# A nanobody against the Pam3 plug gp18 domain

The target was the cyanophage baseplate Pam3 plug gp18 domain-containing protein from Eubacteriales, possibly just one domain of it.

Target sequence: MTGYLLPVTGETWQVMTLDLSIGGEPFHAQAELRYLPAADQWFFSLWDHAAGELLVNMIPLICSRGEMNDLLRPFRHLRNGKGAGSLLCLRGTEEPSTRDPAGENLAEFRLLFLDEIPDEN

Starting nanobody, numbered sequentially along the chain: QVQLQESGGGLVQAGGSLRLTCALSERISSSFLLGWFRQPPGKEREFVASLIVESGITHYTDSVKGRFTISRDNAENTLYLQMNSLKTEDTAVYYCAALARVPGSGYNLEFYWGQGTQVTVSS

Predicted complex (target, then binder):
Amino acid sequence: MTGYLLPVTGETWQVMTLDLSIGGEPFHAQAELRYLPAADQWFFSLWDHAAGELLVNMIPLICSRGEMNDLLRPFRHLRNGKGAGSLLCLRGTEEPSTRDPAGENLAEFRLLFLDEIPDEN
Amino acid sequence: QVQLQESGGGLVQAGGSLRLTCALSERISSSFLLGWFRQPPGKEREFVASLIVESGITHYTDSVKGRFTISRDNAENTLYLQMNSLKTEDTAVYYCAALARVPGSGYNLEFYWGQGTQVTVSS
């Protein structure tokens, strides 16, 4: 199992490429982060860079609380059932502030991309 | 190249307690995340608990919340899992894991796994 900390910045629109191996298959991904001021919310999109195909469109970044929250769990059907990996939004600072990523606080978070976390089933 | 070794597993009656220990070959500060996973008989490995090294923030799967406590001792280079109020459903091989930075990379992380320790909870 491998992981990747997304190298986030303060820019309201960020694009980065990731060379991953998911389900034993190469995955040349393009990750996109966008801040929408009207919603005071950060959003995540994921592309298959090699195919030029949008896989995940503008899902909100939601910080993990009590349990670890895999934001890509609904997308496990993608890529012929190999999925698109797992994405965790984790706080880099101590609670009690449990806000999600918003306007000027993105740096308080760590975006962890994983090839897969074993599930209960 | 983190090496992990679990200990403290065994046979215990339901309602009892065990403390699992994980010795790491590298300093805890070189890891981003430390965790415990378990593999019940006939099932896939599943998440139990994690600790984010930088912040000390912990996460637990719902079935163990309030009964299990993950902790660390930086000076002893050791991760712990205190398991209280054990149930037969907690029977599994327990694995210690570290998500550590790959040398020469700023952003790549690798999971390193222990060999596991058996926990058996009898009724």

The structures and binding outcomes described here all came from computational prediction, and none was measured.

## I57W

In the nanobody's CDR2, I57 lay against target residues R91 and E94. Predicted binding after I57W was sharply reduced. The variant had no reliable placement on the target, so contacts offered no explanation, and the starting design remained the parent sequence.

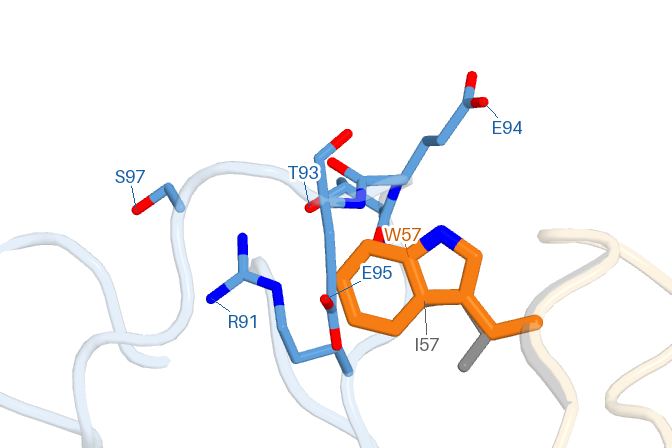
I57W laid onto the earlier design's pose, with the old side chain in gray, the new one in orange and target residues including R91, T93 and E94 in blue. Here and below, any dashes link polar atoms that lie close in one sampled model; the text follows the consensus of the predictions, so the two can differ.

## F111I

F111, in CDR3, rested on the target's M1 and shared a backbone hydrogen bond with it. When F111I was introduced into the parent sequence, modelled binding declined steeply. No dependable complex emerged, and the swap was dropped. Isoleucine branches right beside the backbone and may have fitted poorly where the two main chains met.

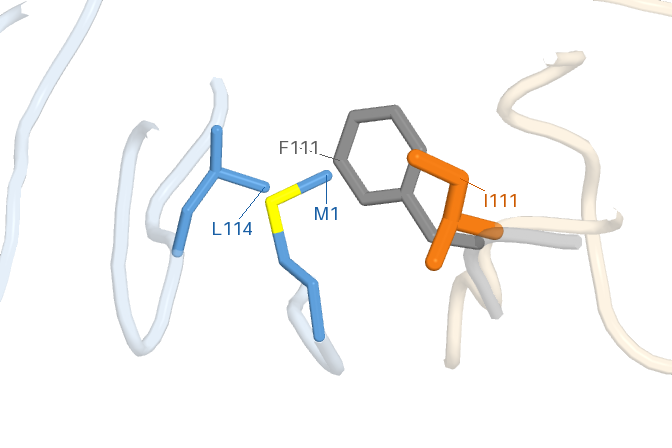
F111I with target residues M1 and L114.

## Y107S

The CDR3 residue Y107 leaned against the target's Y4 and P7, while its backbone hydrogen-bonded to that of target L5. Computed binding under Y107S was improved, and this variant became the parent sequence. Serine gave up the ring's contacts but kept the backbone bond. The main chain was probably what mattered here, and a small side chain may have let it settle more easily along the target's strand.

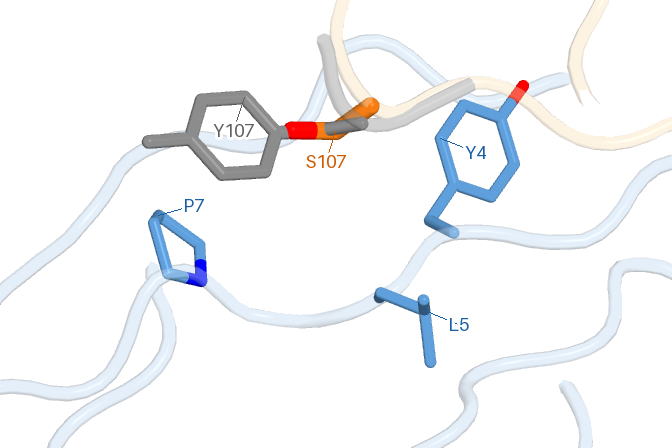
Y107S with target residues Y4, L5 and P7.

## I57W on the S107 background

In the new parent sequence, the nanobody's I57 touched only the target's R91. Given I57W, the variant was expected to surpass the parent by a wide margin, and the swap was carried forward.

Tryptophan lay against R91 and E94 and hydrogen-bonded to the target backbone at T93 and E94. Nearby, the nanobody's H59 gained contact with target G66 and E67. An indole offers both a broad face and a hydrogen-bond donor, which likely suited this loop. The same swap had fared badly with Y107 present, so its predicted value depended on the background, for reasons the contacts did not reveal.

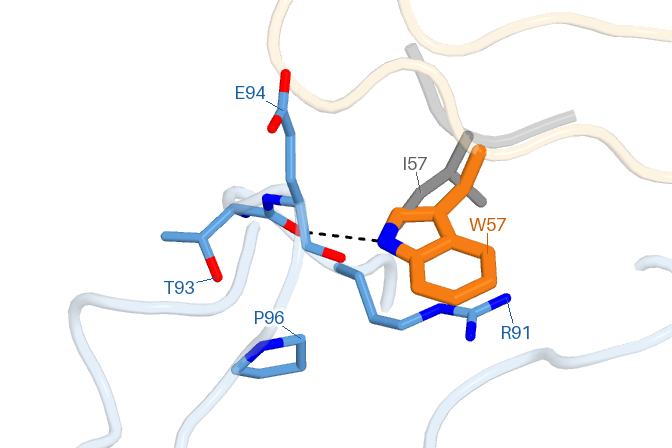
I57W with target residues R91, T93, E94 and P96.

## E54Y+T58L

In CDR2, E54 formed a salt bridge with the target's R110, and T58 only grazed target R65 and G66. Predicted binding after E54Y+T58L was much weaker. The model could not place the variant with confidence, and both swaps were discarded. Losing the charge partner of R110 was a plausible cause, but the leucine could also have been responsible.

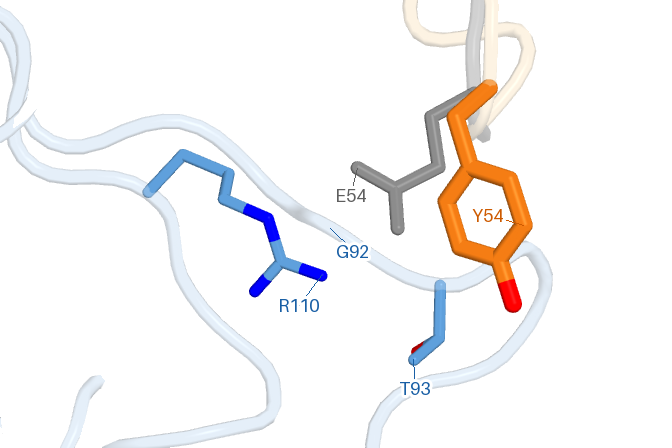
E54Y laid onto the earlier design's pose, with target residues G92, T93 and R110.

## H59N+E110H

H59, in CDR2, spanned the target loop from S64 to M68 and hydrogen-bonded to the backbone of R65. E110, in CDR3, touched and hydrogen-bonded to target T2. When H59N+E110H was introduced, modelled binding fell far below that of the parent sequence, which was retained. No trustworthy pose was found. Asparagine may have covered the loop less well than a ring, or histidine may have lost the bond to T2; the variant could not separate these possibilities.

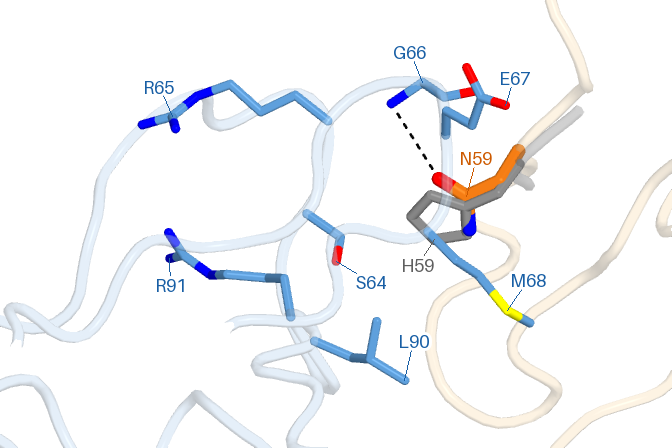
H59N with the target's S64 to M68 loop, L90 and R91.

## N108R

The CDR3 residue N108 sat against the target's Y4. Computed binding under N108R was essentially preserved, and the parent sequence stayed as it was. Arginine kept the Y4 contact and also reached target T2. The longer side chain evidently had room, but touching more of the target brought no predicted advantage.

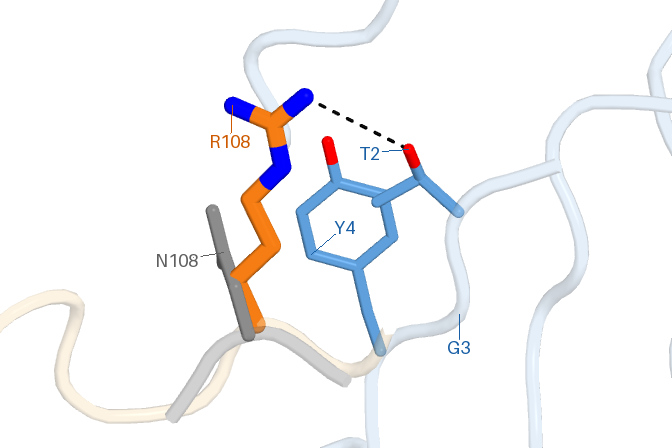
N108R with target residues T2, G3 and Y4.

## N108I+F111L

Both swaps fell in CDR3, where N108 touched the target's Y4 and F111 touched its M1, in this parent without the backbone bond. Given N108I+F111L, the variant was expected to bind better than the parent sequence, and it took over that role.

I108 stayed against Y4, while L111 met M1 with both its side chain and a backbone hydrogen bond. Elsewhere, the nanobody's F32, L33 and I52 gained contact with target L112, M68 and L90, respectively. Aliphatic side chains plausibly suited the tyrosine ring and the methionine and helped the whole binder seat more closely, though neither swap could be credited alone.

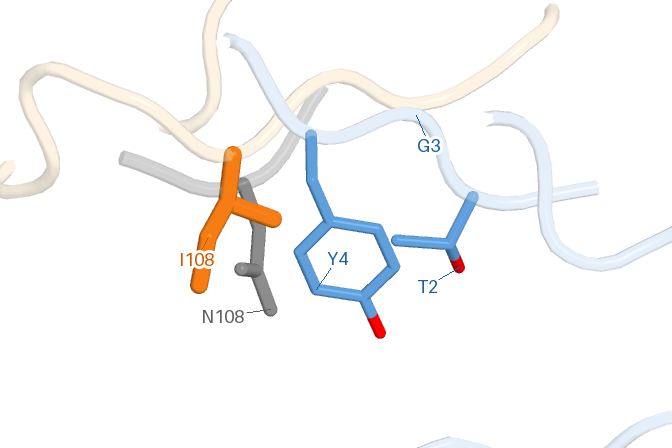
N108I with target residues T2, G3 and Y4.

## F32Q

F32, in CDR1, nestled among the target's L5, L90, R110 and L112. Predicted binding after F32Q was greatly reduced. The variant lacked a credible bound structure and was set aside. This leucine-rich patch probably needed a nonpolar partner, since burying an amide there would cost hydrogen bonds to water with little in return.

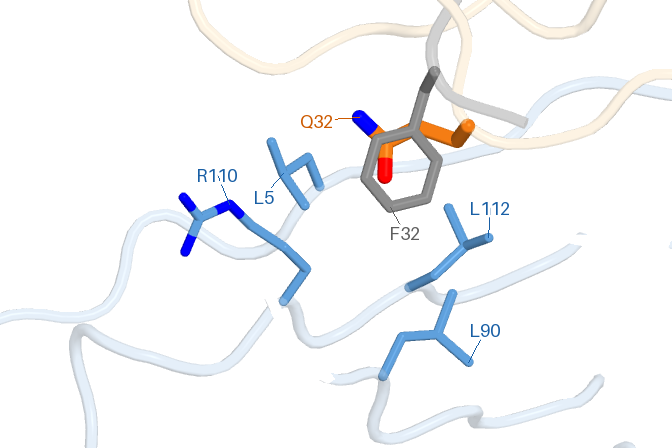
F32Q with target residues L5, L90, R110 and L112.

## W57I+L111F

This pair restored two starting residues. W57 had been touching the target's R91 and E94 and bonding to the backbone of T93 and E94, while L111 had been held against target M1. When W57I+L111F was introduced, modelled binding declined markedly, so W57 and L111 stayed.

I57 reached only R91, and H59 lost its contacts with target G66 and E67. A new hydrogen bond from the nanobody's T61 to E67 did not compensate. F111 kept both the side-chain contact and the backbone bond with M1. The contacts therefore pointed toward the missing tryptophan, in keeping with its earlier gain alongside S107, although phenylalanine may have contributed.

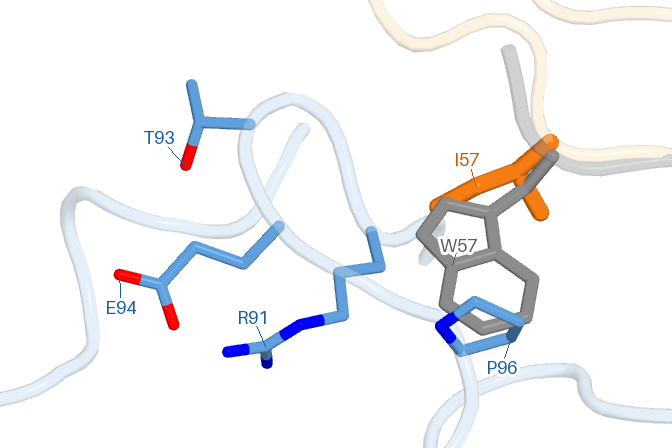
W57I with target residues R91, T93, E94 and P96.

## S50L

S50, in CDR2, made only glancing contact with the target's M68. Computed binding under S50L was severely impaired. No convincing complex was obtained, and serine was kept. With the nanobody's L33, F47 and H59 already gathered around M68, there may have been no space for a larger side chain.

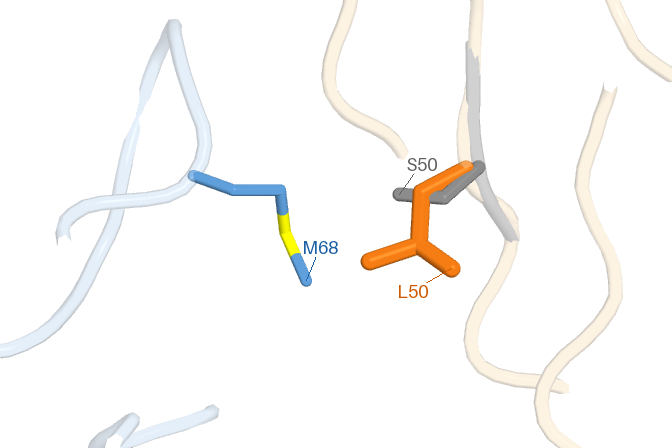
S50L laid onto the earlier design's pose, with target residue M68.

## L111W

The nanobody's L111 lay against target M1, and their backbones were hydrogen-bonded. Given L111W, the variant was expected to fall far short of the parent sequence, and it was not adopted. Tryptophan touched M1 and reached target P118, but the backbone bond disappeared. So did the bond from the nanobody's H59 to target R65 and the side-on contact that S107 had by then made with target L5. The bulky ring seemed to gain its extra reach by unsettling the wider interface.

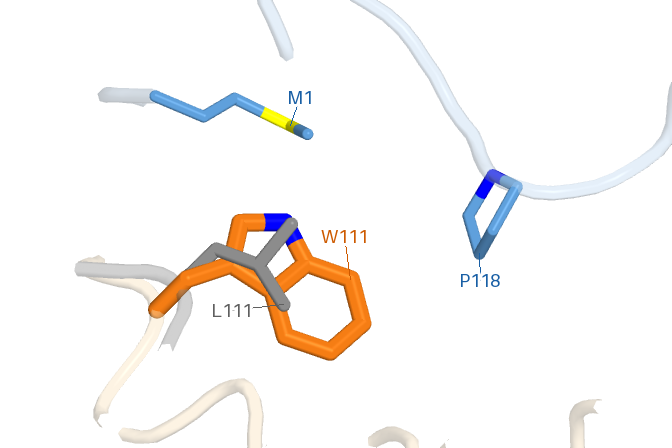
L111W with target residues M1 and P118.

## L33I

L33, in CDR1, pressed against the target's M68. Predicted binding after L33I was far poorer, and leucine remained. The variant's position on the target was left uncertain. Since the two residues are equal in size and similarly nonpolar, shape was the likely difference: moving the branch toward the backbone may have disturbed the fit against M68 or the conformation of CDR1.

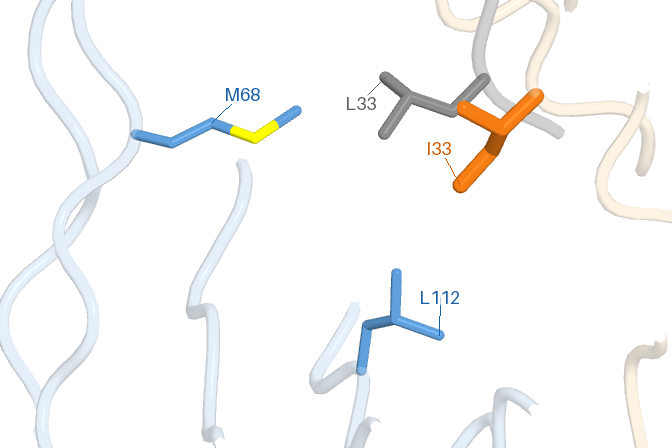
L33I with target residues M68 and L112.

## I108D

In CDR3, I108 rested against the target's Y4. When I108D was introduced, modelled binding dropped sharply. No well-defined pose remained, and the parent sequence stood. Asparagine, arginine and isoleucine had all been accommodated here, so polarity alone was unlikely to be the problem. A short, negatively charged side chain was probably a poor neighbor for the tyrosine ring.

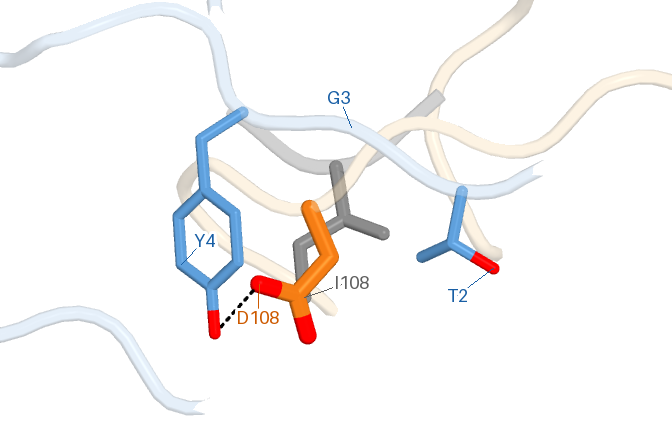
I108D with target residues T2, G3 and Y4.

## L111Y

Here tyrosine replaced the CDR3 leucine that held target M1 through side chain and backbone. Computed binding under L111Y was heavily impaired, and the swap was rejected.

Y111 merely brushed the target's M1, E116 and P118, and the nanobody shifted. Its F37, E54 and L99 picked up target P118, G92 and L114, respectively. However, its F32 left target L90, F47 left M68, and S55 lost a hydrogen bond to the backbone of R91. Like tryptophan, tyrosine may have extended too far for a site that had accepted leucine and phenylalanine.

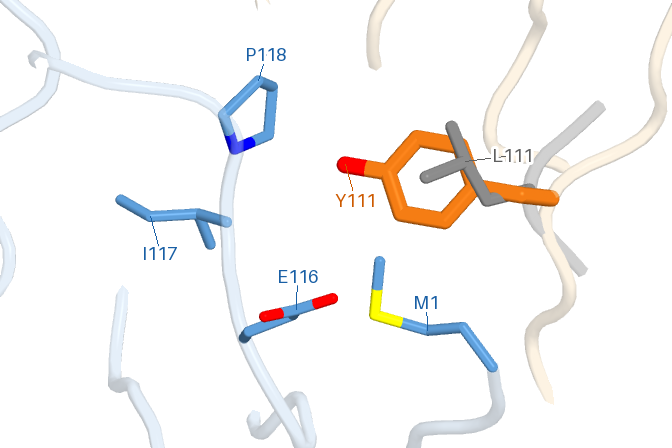
L111Y with target residues M1, E116, I117 and P118.

## F32Y+L109M

The CDR1 residue F32 occupied the target patch of L5, L90, R110 and L112. In CDR3, L109 touched target G3 and L5 and shared a backbone hydrogen bond with G3. Given F32Y+L109M, the variant was expected to bind much less well than the parent sequence. It could not be positioned reliably, and neither swap was kept. A hydroxyl may have been unwelcome among the leucines, as glutamine had been, but the more flexible methionine could also have loosened the strand pairing.

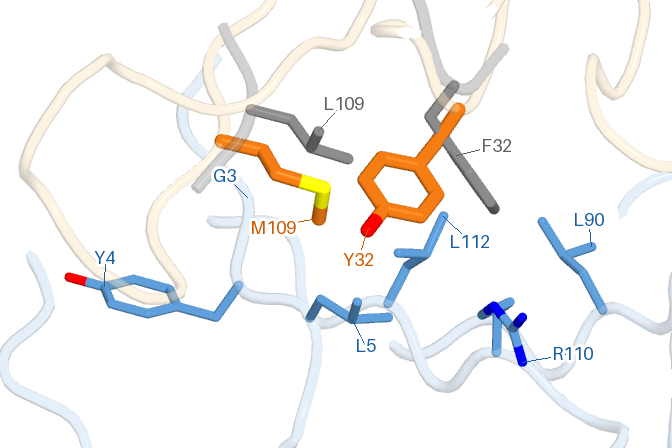
F32Y+L109M with target residues G3, Y4, L5, L90, R110 and L112.

## The final design

The best design carried I57W+Y107S+N108I+F111L. It had a confidently modelled interface and was predicted to bind far better than the starting nanobody.

Final sequence: QVQLQESGGGLVQAGGSLRLTCALSERISSSFLLGWFRQPPGKEREFVASLIVESGWTHYTDSVKGRFTISRDNAENTLYLQMNSLKTEDTAVYYCAALARVPGSGSILELYWGQGTQVTVSS

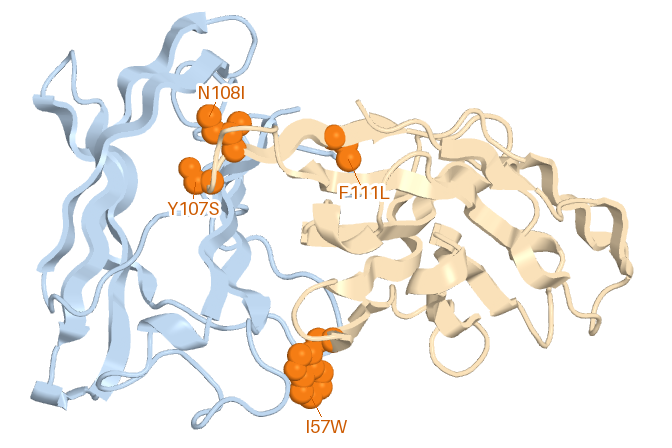
The whole final complex, with the target in pale blue, the nanobody in pale orange and the side chains that differ from the start as orange spheres.

## What the target wanted from a binder

The predictions favored a CDR3 running along the target's N-terminus, with binder positions 107, 109 and 111 making backbone bonds to L5, G3 and M1. Small serine suited 107, and the best design paired isoleucine at 108 with leucine at 111. Aspartate at 108 was disfavored, as were isoleucine, tyrosine and tryptophan at 111.

On the neighboring surface, the models favored nonpolar side chains of the right shape: binder F32 among target L5, L90 and L112, and binder L33 against target M68. Glutamine at 32, isoleucine at 33 and leucine in place of the small S50 were swaps to avoid.

In CDR2, the predictions favored tryptophan at 57 to cover and hydrogen-bond to the target's R91 to E94 segment, a benefit seen only with S107 present. The best design also kept binder E54 paired with target R110, H59 across the S64 to M68 loop, and L109 and E110 beside the N-terminal strand. These were changed only in paired swaps, so the case for each was less certain. Throughout, the predictions favored preserving backbone bonds and close fit over simply reaching more of the target.